Fitting a nanobody to a bacterial sugar-activating enzyme

A phenylalanine sits at the end of a helix in CMP-N,N'-diacetyllegionaminic acid synthase, the bacterial enzyme targeted here. With neighboring glutamates, a serine and nearby strands, it offers a nanobody both oily surface and hydrogen-bond partners. All structures and binding outcomes here were computed, and none was measured in an assay.

Target sequence: MNILFTLCGRAGSKGVKGKNARDFLDVPLVWYSMANIFLYMEKYAGNDDIKIVLNTDSEPLMNLVSRVKEVPVTIIHREESLAGDKVPKVAVILDNLNKAEESFAQKFDMVVDLDITSPLRTVQDVKNAIDRKKQRNDVDVVYSVAPSRRNPYFNMVKEENGFFCKAIPSNFTTRQEAPVFYDMNASIYAYSPDALRNKEHSTFFNSGCDAVVMADTGILDIDSEEDYELMQVIAKYLFENNEAFKESFIKANSWK

Starting nanobody: QVQLVESGGGLVQAGGSLRLSCAASGFDFRFYGMYWYRQAPGKEREWVAAISSNGSDTRYADSVKGRFTISRDNAKNTVYLQMNSLKPEDTAVYYCNVIPGYIGGGRDPYWGQGTQVTVSA

A model of the two together, with the target as the first chain:
Amino acid sequence: MNILFTLCGRAGSKGVKGKNARDFLDVPLVWYSMANIFLYMEKYAGNDDIKIVLNTDSEPLMNLVSRVKEVPVTIIHREESLAGDKVPKVAVILDNLNKAEESFAQKFDMVVDLDITSPLRTVQDVKNAIDRKKQRNDVDVVYSVAPSRRNPYFNMVKEENGFFCKAIPSNFTTRQEAPVFYDMNASIYAYSPDALRNKEHSTFFNSGCDAVVMADTGILDIDSEEDYELMQVIAKYLFENNEAFKESFIKANSWK
Amino acid sequence: QVQLVESGGGLVQAGGSLRLSCAASGFDFRFYGMYWYRQAPGKEREWVAAISSNGSDTRYADSVKGRFTISRDNAKNTVYLQMNSLKPEDTAVYYCNVIPGYIGGGRDPYWGQGTQVTVSA
Repeated sequence: MNILFTLCGRAGSKGVKGKNARDFLDVPLVWYSMANIFLYMEKYAGNDDIKIVLNTDSEPLMNLVSRVKEVPVTIIHREESLAGDKVPKVAVILDNLNKAEESFAQKFDMVVDLDITSPLRTVQDVKNAIDRKKQRNDVDVVYSVAPSRRNPYFNMVKEENGFFCKAIPSNFTTRQEAPVFYDMNASIYAYSPDALRNKEHSTFFNSGCDAVVMADTGILDIDSEEDYELMQVIAKYLFENNEAFKESFIKANSWK
Repeated sequence: QVQLVESGGGLVQAGGSLRLSCAASGFDFRFYGMYWYRQAPGKEREWVAAISSNGSDTRYADSVKGRFTISRDNAKNTVYLQMNSLKPEDTAVYYCNVIPGYIGGGRDPYWGQGTQVTVSA
């Protein structure tokens, strides 16, 4: 199977200046995702052909990624037309796919995007997403989720007309009566190449989706300086107490 | 620096054969696809053939399919074009090409100097 891994990062990120090129527990943030790819190639890829691209306009990020010889990453400079805040992420992923097919002169069966700002991910999480997409070749995407602590039928509220009310009205009196909900954590997306080419990008996730469940780490990605600091506290705990998270850290740290 | 050096061109009669070589350096050859293009006098450069990084996928323009074979030797950092049953319309300068990334600045595709193939009637 031909698998394309994608890493995407902008220089001009919201909330945290230069976050894609910053250290996380003294290791470049992007190296955590690269460690997941390395461990996947080592343990689970078998005879699969793995190619890896970075789509970015950040020269510091290009330099950090290029330092890692064990994970050969091809650089794709972010097109100006794809740099806007209103551009769907799947449009960037499609640009990666098209350019990767040209650079490698091959087609891909799956495109796996790993979010650079979600460093709390295990190689088993990556494996689970890829395996589910192989089993569910009828879906357009398999993405990662975490169990939600909130439920729109029970304990989420909205402000409307000067009052607060339940996000979705119901007669439910207990949590067990409501459907189970999950949070998309933006960590892993395993795409169908045909869906990337043919499906409307602005509504891509409205149908044809399946999911894999990851651990709830409390903070799902890095969007503020506070997120950045708190996630490092959580990560230190996980790396000391959980072998699967520790494995990713040890590998990423070995590239220093 | 990426360098591509084509060789093996020459003069041949129609129906004949030639084998072109392209020696590559300055990038990790085994990770990228390689391409052959050609440009006849007064015409635009046109795609001829492509080969994936491990050689498992090959593609050809309709005008050369069945007559030309692309191959590669990753140990020698070399891509080849075997051209059989040559026709006068195959007369062109042949270029090998690689795209080891899309970094911008007009240097994304890299081209060799080309090798002349002339097919006489």

Numbering runs sequentially along each chain, without an antibody scheme. Every replacement was made in the nanobody, on the best design so far, and each mutant was compared with that design.

The first mutant carried Y32D and S52T. Tyr32 in CDR1 hydrogen-bonded to target Thr74 and lay against it, Ser103 and Phe104, while Ser52 in CDR2 grazed target Phe104, Ala105 and Gln106. With these replacements, predicted binding appeared greatly diminished. No reliable pose emerged, perhaps because a short, charged aspartate cannot cover the surface that a ring did.

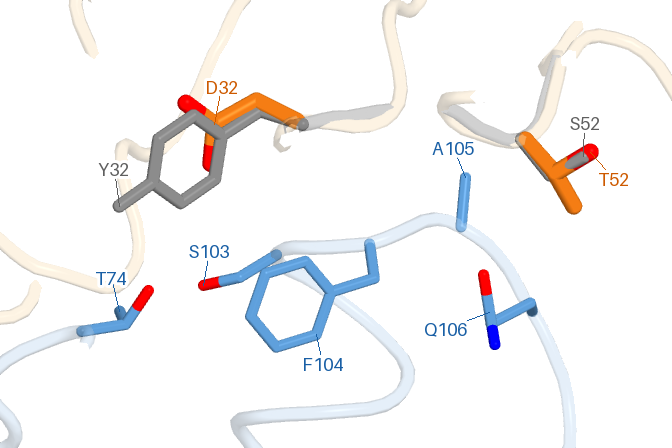
Y32D and S52T overlaid on the earlier pose near target Thr74 and Phe104, with old side chains gray, new ones orange and target residues blue. Dashes in these pictures mark polar contacts in a single prediction; the discussion ignores those that don't recur across predictions.

Next came I99V and Y102N in CDR3. Ile99 rested on target Glu102, with its backbone hydrogen-bonded to Ser103. Tyr102 paired backbone to backbone with target Ile75 and His77, leaned on Ile76 and Lys99, and hydrogen-bonded to Glu102. This variant showed much poorer predicted binding and could not be placed with confidence. Both side chains had shrunk, probably at a cost in packing.

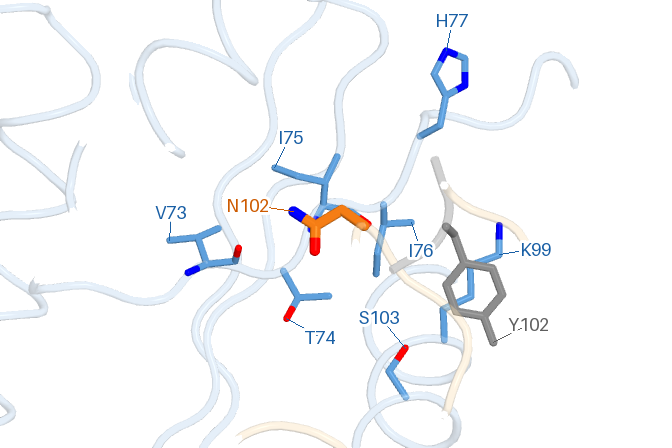
Y102N overlaid on the earlier pose near target Ile75, Ile76, His77 and Lys99.

Y102W replaced the same tyrosine, alongside P109E at a CDR3 proline with no lasting target contact. The models flagged a possible affinity gain, and this became the best design so far. Trp102 kept the backbone pairing and the packing on target Ile76 and Lys99, settled against Glu102, and hydrogen-bonded to Ser103 instead of Glu102. Glu109 made no stable contact, so the larger indole is the likelier cause, though it was not tested alone.

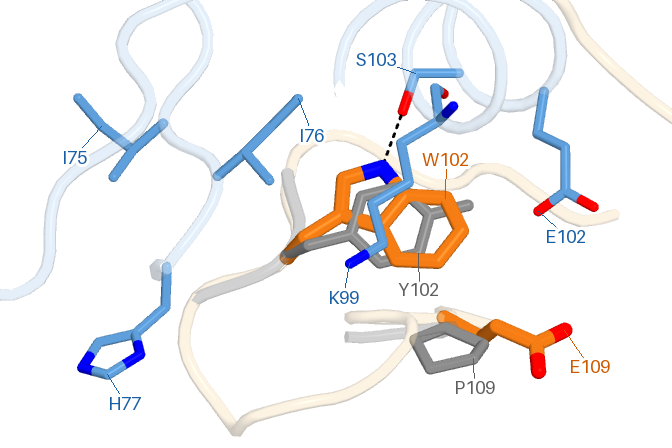
Y102W and P109E, with target Ile76, Lys99, Glu102 and Ser103.

Y32N and S52N returned to the tyrosine on target Thr74 and the serine skimming Gln106. In their presence, modelled binding fell sharply, with no trustworthy pose. Asparagine can hydrogen-bond, but at position 32 it plausibly lacked the ring's reach and breadth.

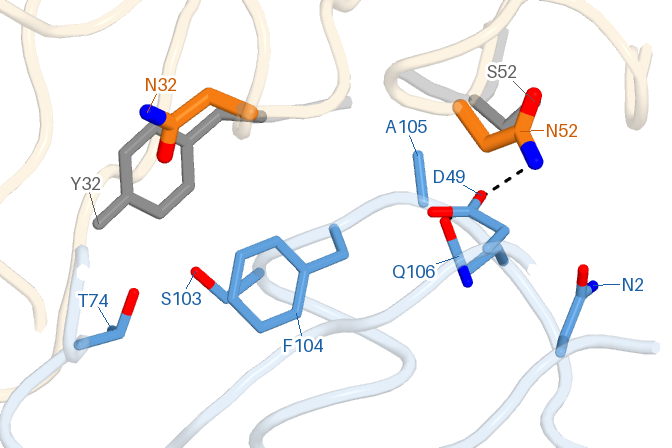
Y32N and S52N near target Thr74, Phe104 and Gln106.

Y32H changed that tyrosine again, together with G33N at a glycine whose backbone bonded to that of target Ser103. The mutant showed far poorer computed binding, and its placement was uncertain. Histidine may be too small and polar here, or a side chain at position 33 may crowd the close backbone approach.

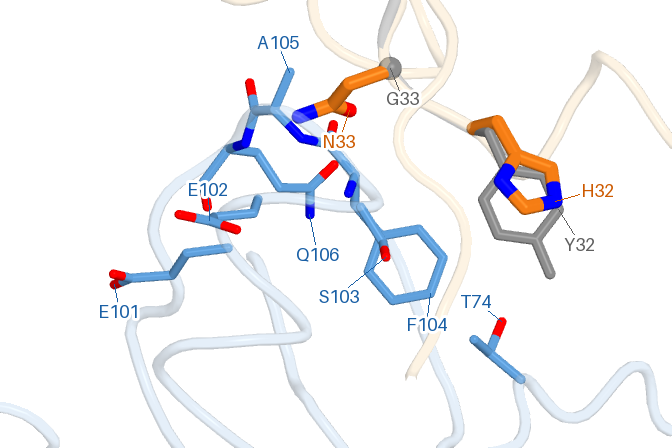
Y32H and G33N overlaid on the earlier pose near target Thr74, Ser103 and Phe104.

S52G trimmed the lightly touching serine, while W102Y restored tyrosine where tryptophan met target Glu102 and Ser103. The prediction pointed to an affinity loss. Gly52 gained a backbone bond to target Ala105 and the nanobody's Asp57 reached Gln106, but Tyr102 reverted to its original contacts. That fits a preference for tryptophan, although a more flexible CDR2 could also have contributed.

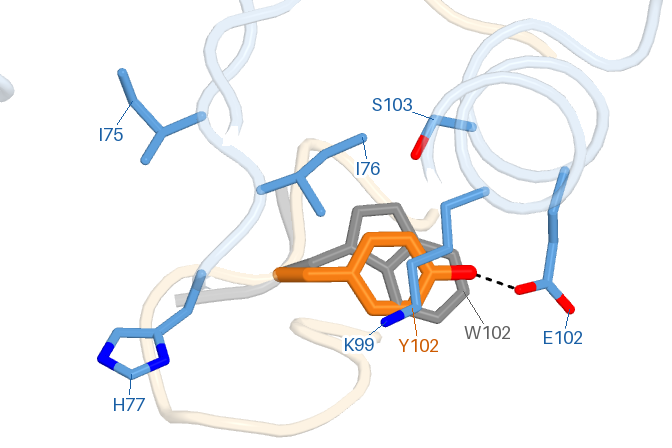
W102Y beside target Ile76, Lys99, Glu102 and Ser103.

F31Y altered a CDR1 phenylalanine resting on target Pro72, and S52N again replaced the serine near Gln106. With this pair, predicted binding appeared enhanced, and the mutant became the best design so far. Tyr31 nestled against target Lys51, Pro72 and Phe104 and hydrogen-bonded to the backbones of Ile52 and Pro72, its added hydroxyl presumably anchoring the ring. Asn52 touched and hydrogen-bonded to target Gln106, while the nanobody's Ile103 slipped off Ile75. Either replacement could have helped, and the result suggests that Y32N caused the earlier loss with S52N.

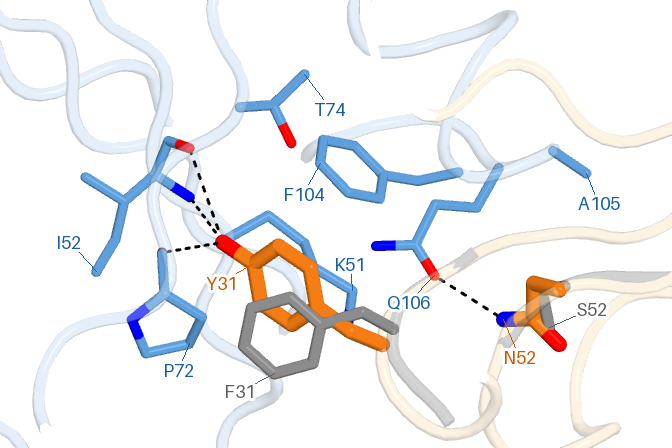
F31Y and S52N with target Lys51, Ile52, Pro72, Phe104 and Gln106.

Y31F removed that hydroxyl, and R107E reversed the charge of a CDR3 arginine that now formed a salt bridge with target Glu102. The variant showed much poorer predicted binding and no dependable pose. Phenylalanine had been workable in earlier designs, so repulsion between the glutamates is a reasonable suspect, on top of the lost hydroxyl.

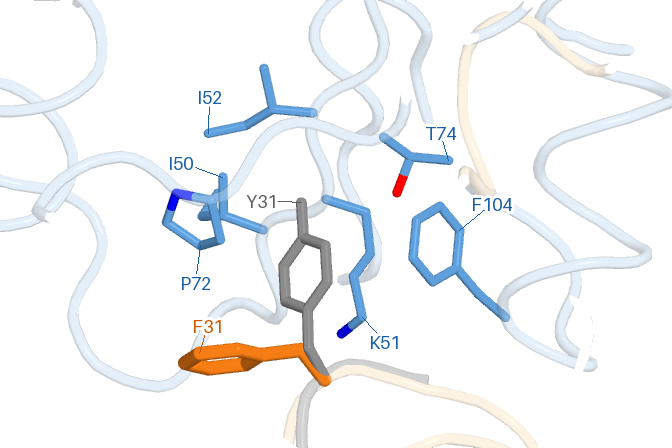
Y31F overlaid on the earlier pose near target Lys51, Ile52 and Pro72.

D28Y in CDR1 and A50R in CDR2 enlarged residues that only brushed target Pro72 and Ala105, respectively. The models indicated little or no change in affinity, and neither was kept. Tyr28 lay on target Pro72 and Arg50 on Ala105, but the nanobody's Tyr35 stopped packing against Glu102, so gains and losses may have cancelled.

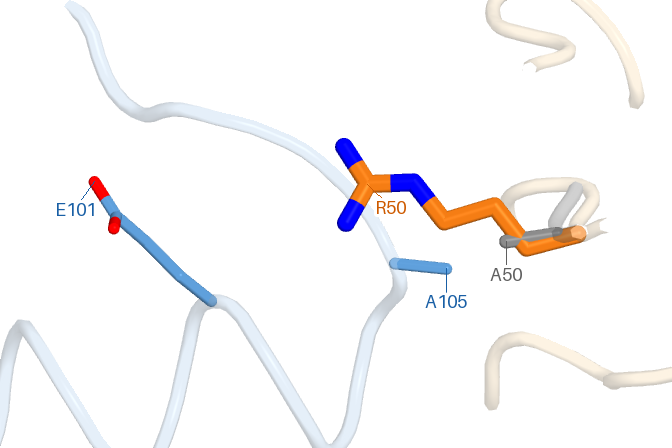
A50R beside target Glu101 and Ala105.

Y35N replaced that CDR1 tyrosine, which touched target Glu102 and Ala105 and hydrogen-bonded to the Glu102 backbone. W102Q accompanied it, at the tryptophan between target strand and helix. With both present, computed binding was greatly weakened. Asn35 made no lasting contact and Gln102 merely rested on target Ile75, without the backbone pairing. The nanobody's Asp57 reached Gln106, apparently poor compensation for the missing rings.

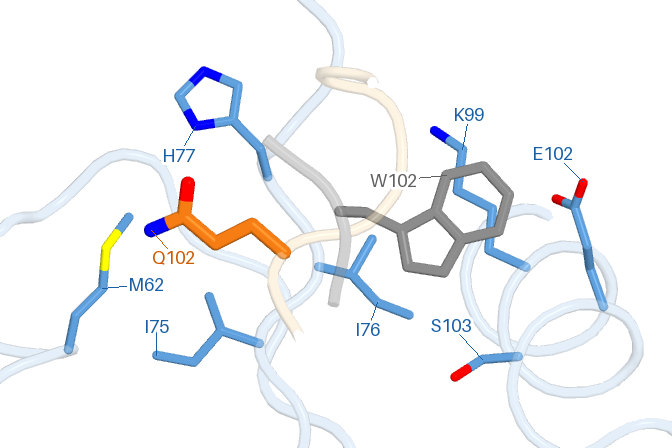
W102Q with target Ile75, Ile76, His77, Lys99 and Glu102.

I99L reshaped the isoleucine on target Glu102, and I103N changed a CDR3 residue that grazed His77. This mutant showed far poorer predicted binding, with no convincing pose. The old contacts do not explain so large a drop, though isoleucine's branching may help shape the loop.

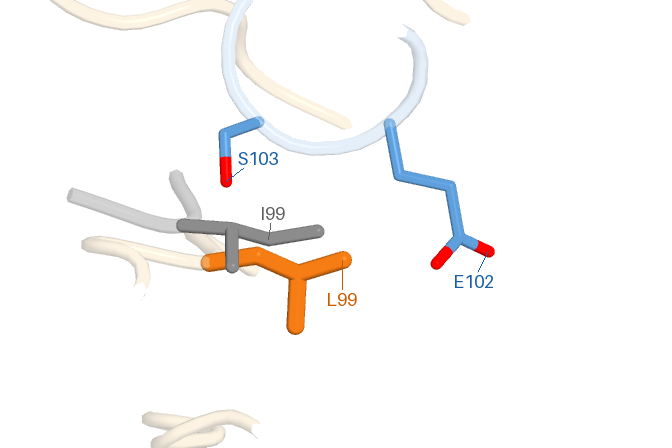
I99L near target Glu102 and Ser103.

Y31H replaced the tyrosine by target Pro72, while I99P replaced the isoleucine backbone-bonded to Ser103. The models flagged a large possible affinity loss and settled on no clear pose. Histidine probably could not span the same distance, and proline, lacking a backbone NH, may have distorted CDR3.

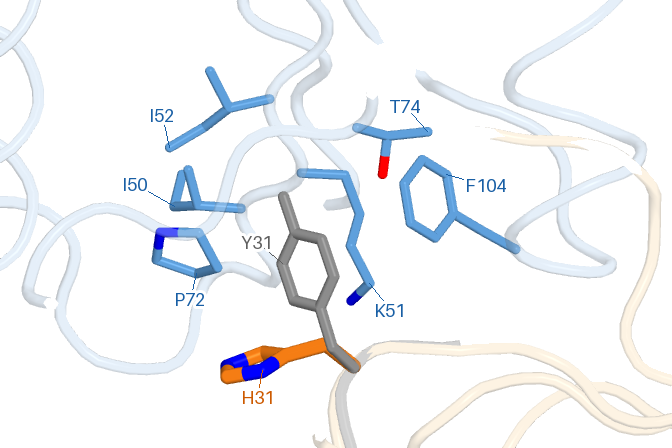
Y31H overlaid on the earlier pose near target Lys51, Pro72 and Phe104.

W102Q returned at the tryptophan, now with G104H at a CDR3 glycine just touching target His77. In their presence, predicted binding appeared much reduced. His104 found no steady partner, and the nanobody's Ile103 regained target Ile75. Gln102 kept the backbone pairing and touched target Lys99, but lost Ile76, Glu102 and Ser103. Pairing alone therefore seemed insufficient without an aromatic side chain.

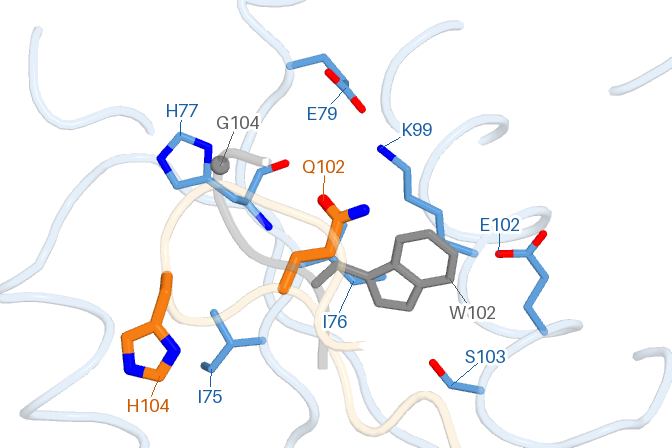
W102Q and G104H with target Ile76, His77, Lys99 and Glu102.

S53M replaced a CDR2 serine hydrogen-bonded to target Lys51, and P100L a CDR3 proline skimming Thr74. The variant showed much poorer modelled binding. Both new side chains made only glancing contacts. Ile99 gained packing on target Ser103, but Tyr32 lost its packing there, Trp102 its hydrogen bond to that serine, and Asn52 its packing on Gln106. Added bulk or a loosened CDR3 may have unsettled the fit.

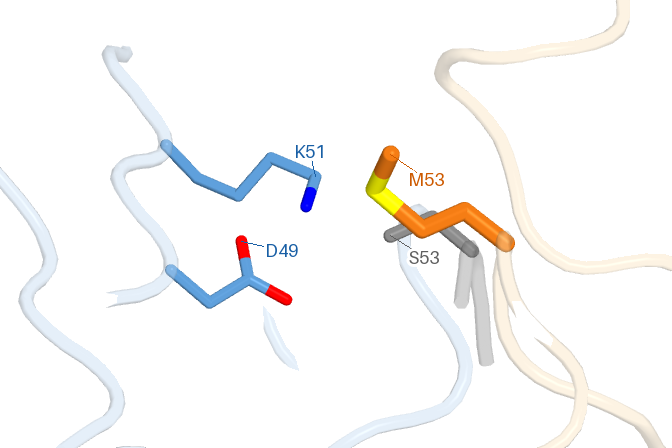
S53M beside target Asp49 and Lys51.

D28T changed the aspartate grazing target Pro72, and R107P the arginine paired with Glu102. The prediction signalled a steep affinity loss. The pose shifted, and neither new residue held a contact. Losing the salt bridge and constraining the loop with proline seem likelier causes than the peripheral threonine.

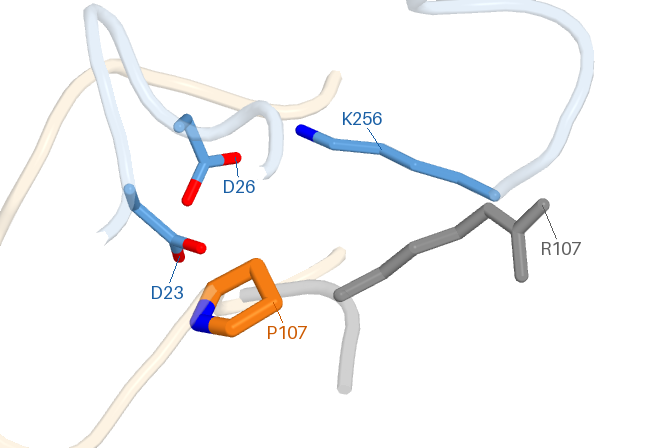
R107P, with the old binder overlaid on the new pose near target Asp23, Asp26 and Lys256.

Y32L replaced the tyrosine on target Thr74, and I51F a CDR2 isoleucine brushing Phe104 and Ala105. With these, computed binding appeared greatly diminished, and no credible pose remained. Leucine offers neither ring nor hydroxyl, while phenylalanine may have crowded the base of CDR2.

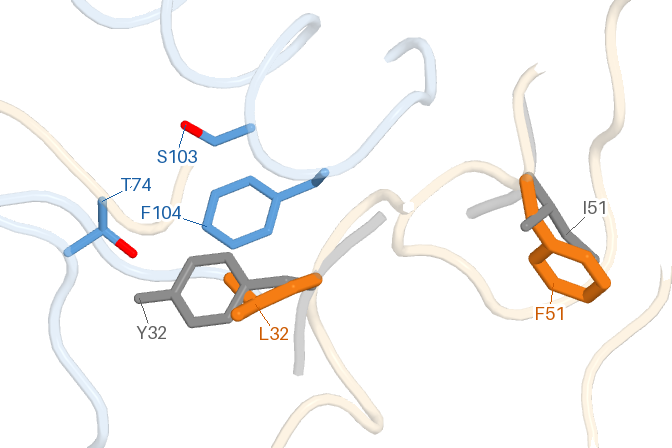
Y32L and I51F overlaid on the earlier pose near target Thr74, Ser103 and Phe104.

S53G removed the side chain bonded to target Lys51, and G104R added one beside His77. This variant showed essentially unchanged predicted binding and was not kept. Gly53 only grazed target Phe104, whereas Arg104 lay on His77 and formed a salt bridge with Glu80, possibly offsetting the lost bond.

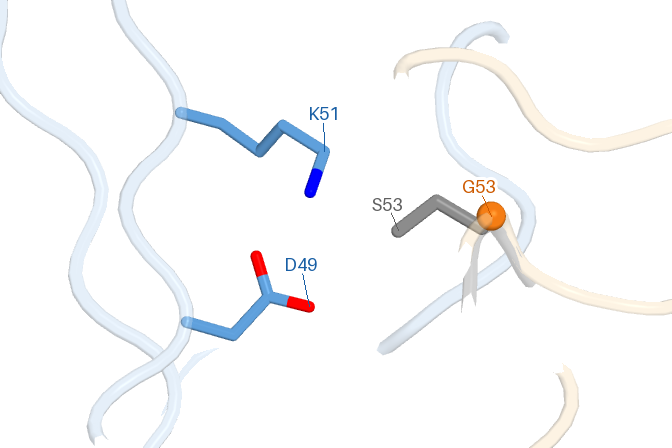
S53G near target Asp49 and Lys51.

The best design overall carried F31Y, S52N, Y102W and P109E. Its modelled interface was confident, and it was predicted to bind far better than the starting nanobody.

Final nanobody: QVQLVESGGGLVQAGGSLRLSCAASGFDFRYYGMYWYRQAPGKEREWVAAINSNGSDTRYADSVKGRFTISRDNAKNTVYLQMNSLKPEDTAVYYCNVIPGWIGGGRDEYWGQGTQVTVSA

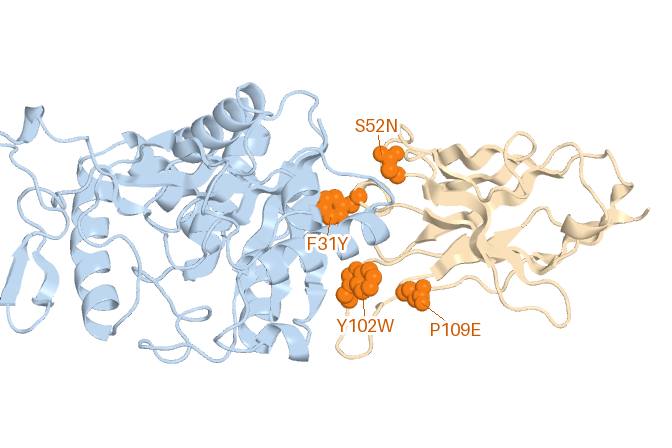
The whole final complex, with the target pale blue, the nanobody pale orange and side chains that differ from the start as orange spheres.

For this target, the predictions favor aromatic side chains that also hydrogen-bond: Tyr31 by target Pro72, Tyr32 across Thr74 and Phe104, Tyr35 at Glu102, and Trp102 between strand and helix, its backbone paired with Ile75 and His77. Around them, they favor the nanobody's Gly33 and Ile99 close to target Ser103, a positive Arg107 facing Glu102, and a polar Asn52 toward Gln106. Position 53 seems best kept small, while extra contacts from positions 28, 50 and 104 brought no net predicted gain in the pairs tried. Since replacements always came in pairs, these preferences are inferences, but they advise against trading the rings for smaller side chains, adding or removing prolines at positions 99, 100 and 107, or pointing a negative charge at target Glu102.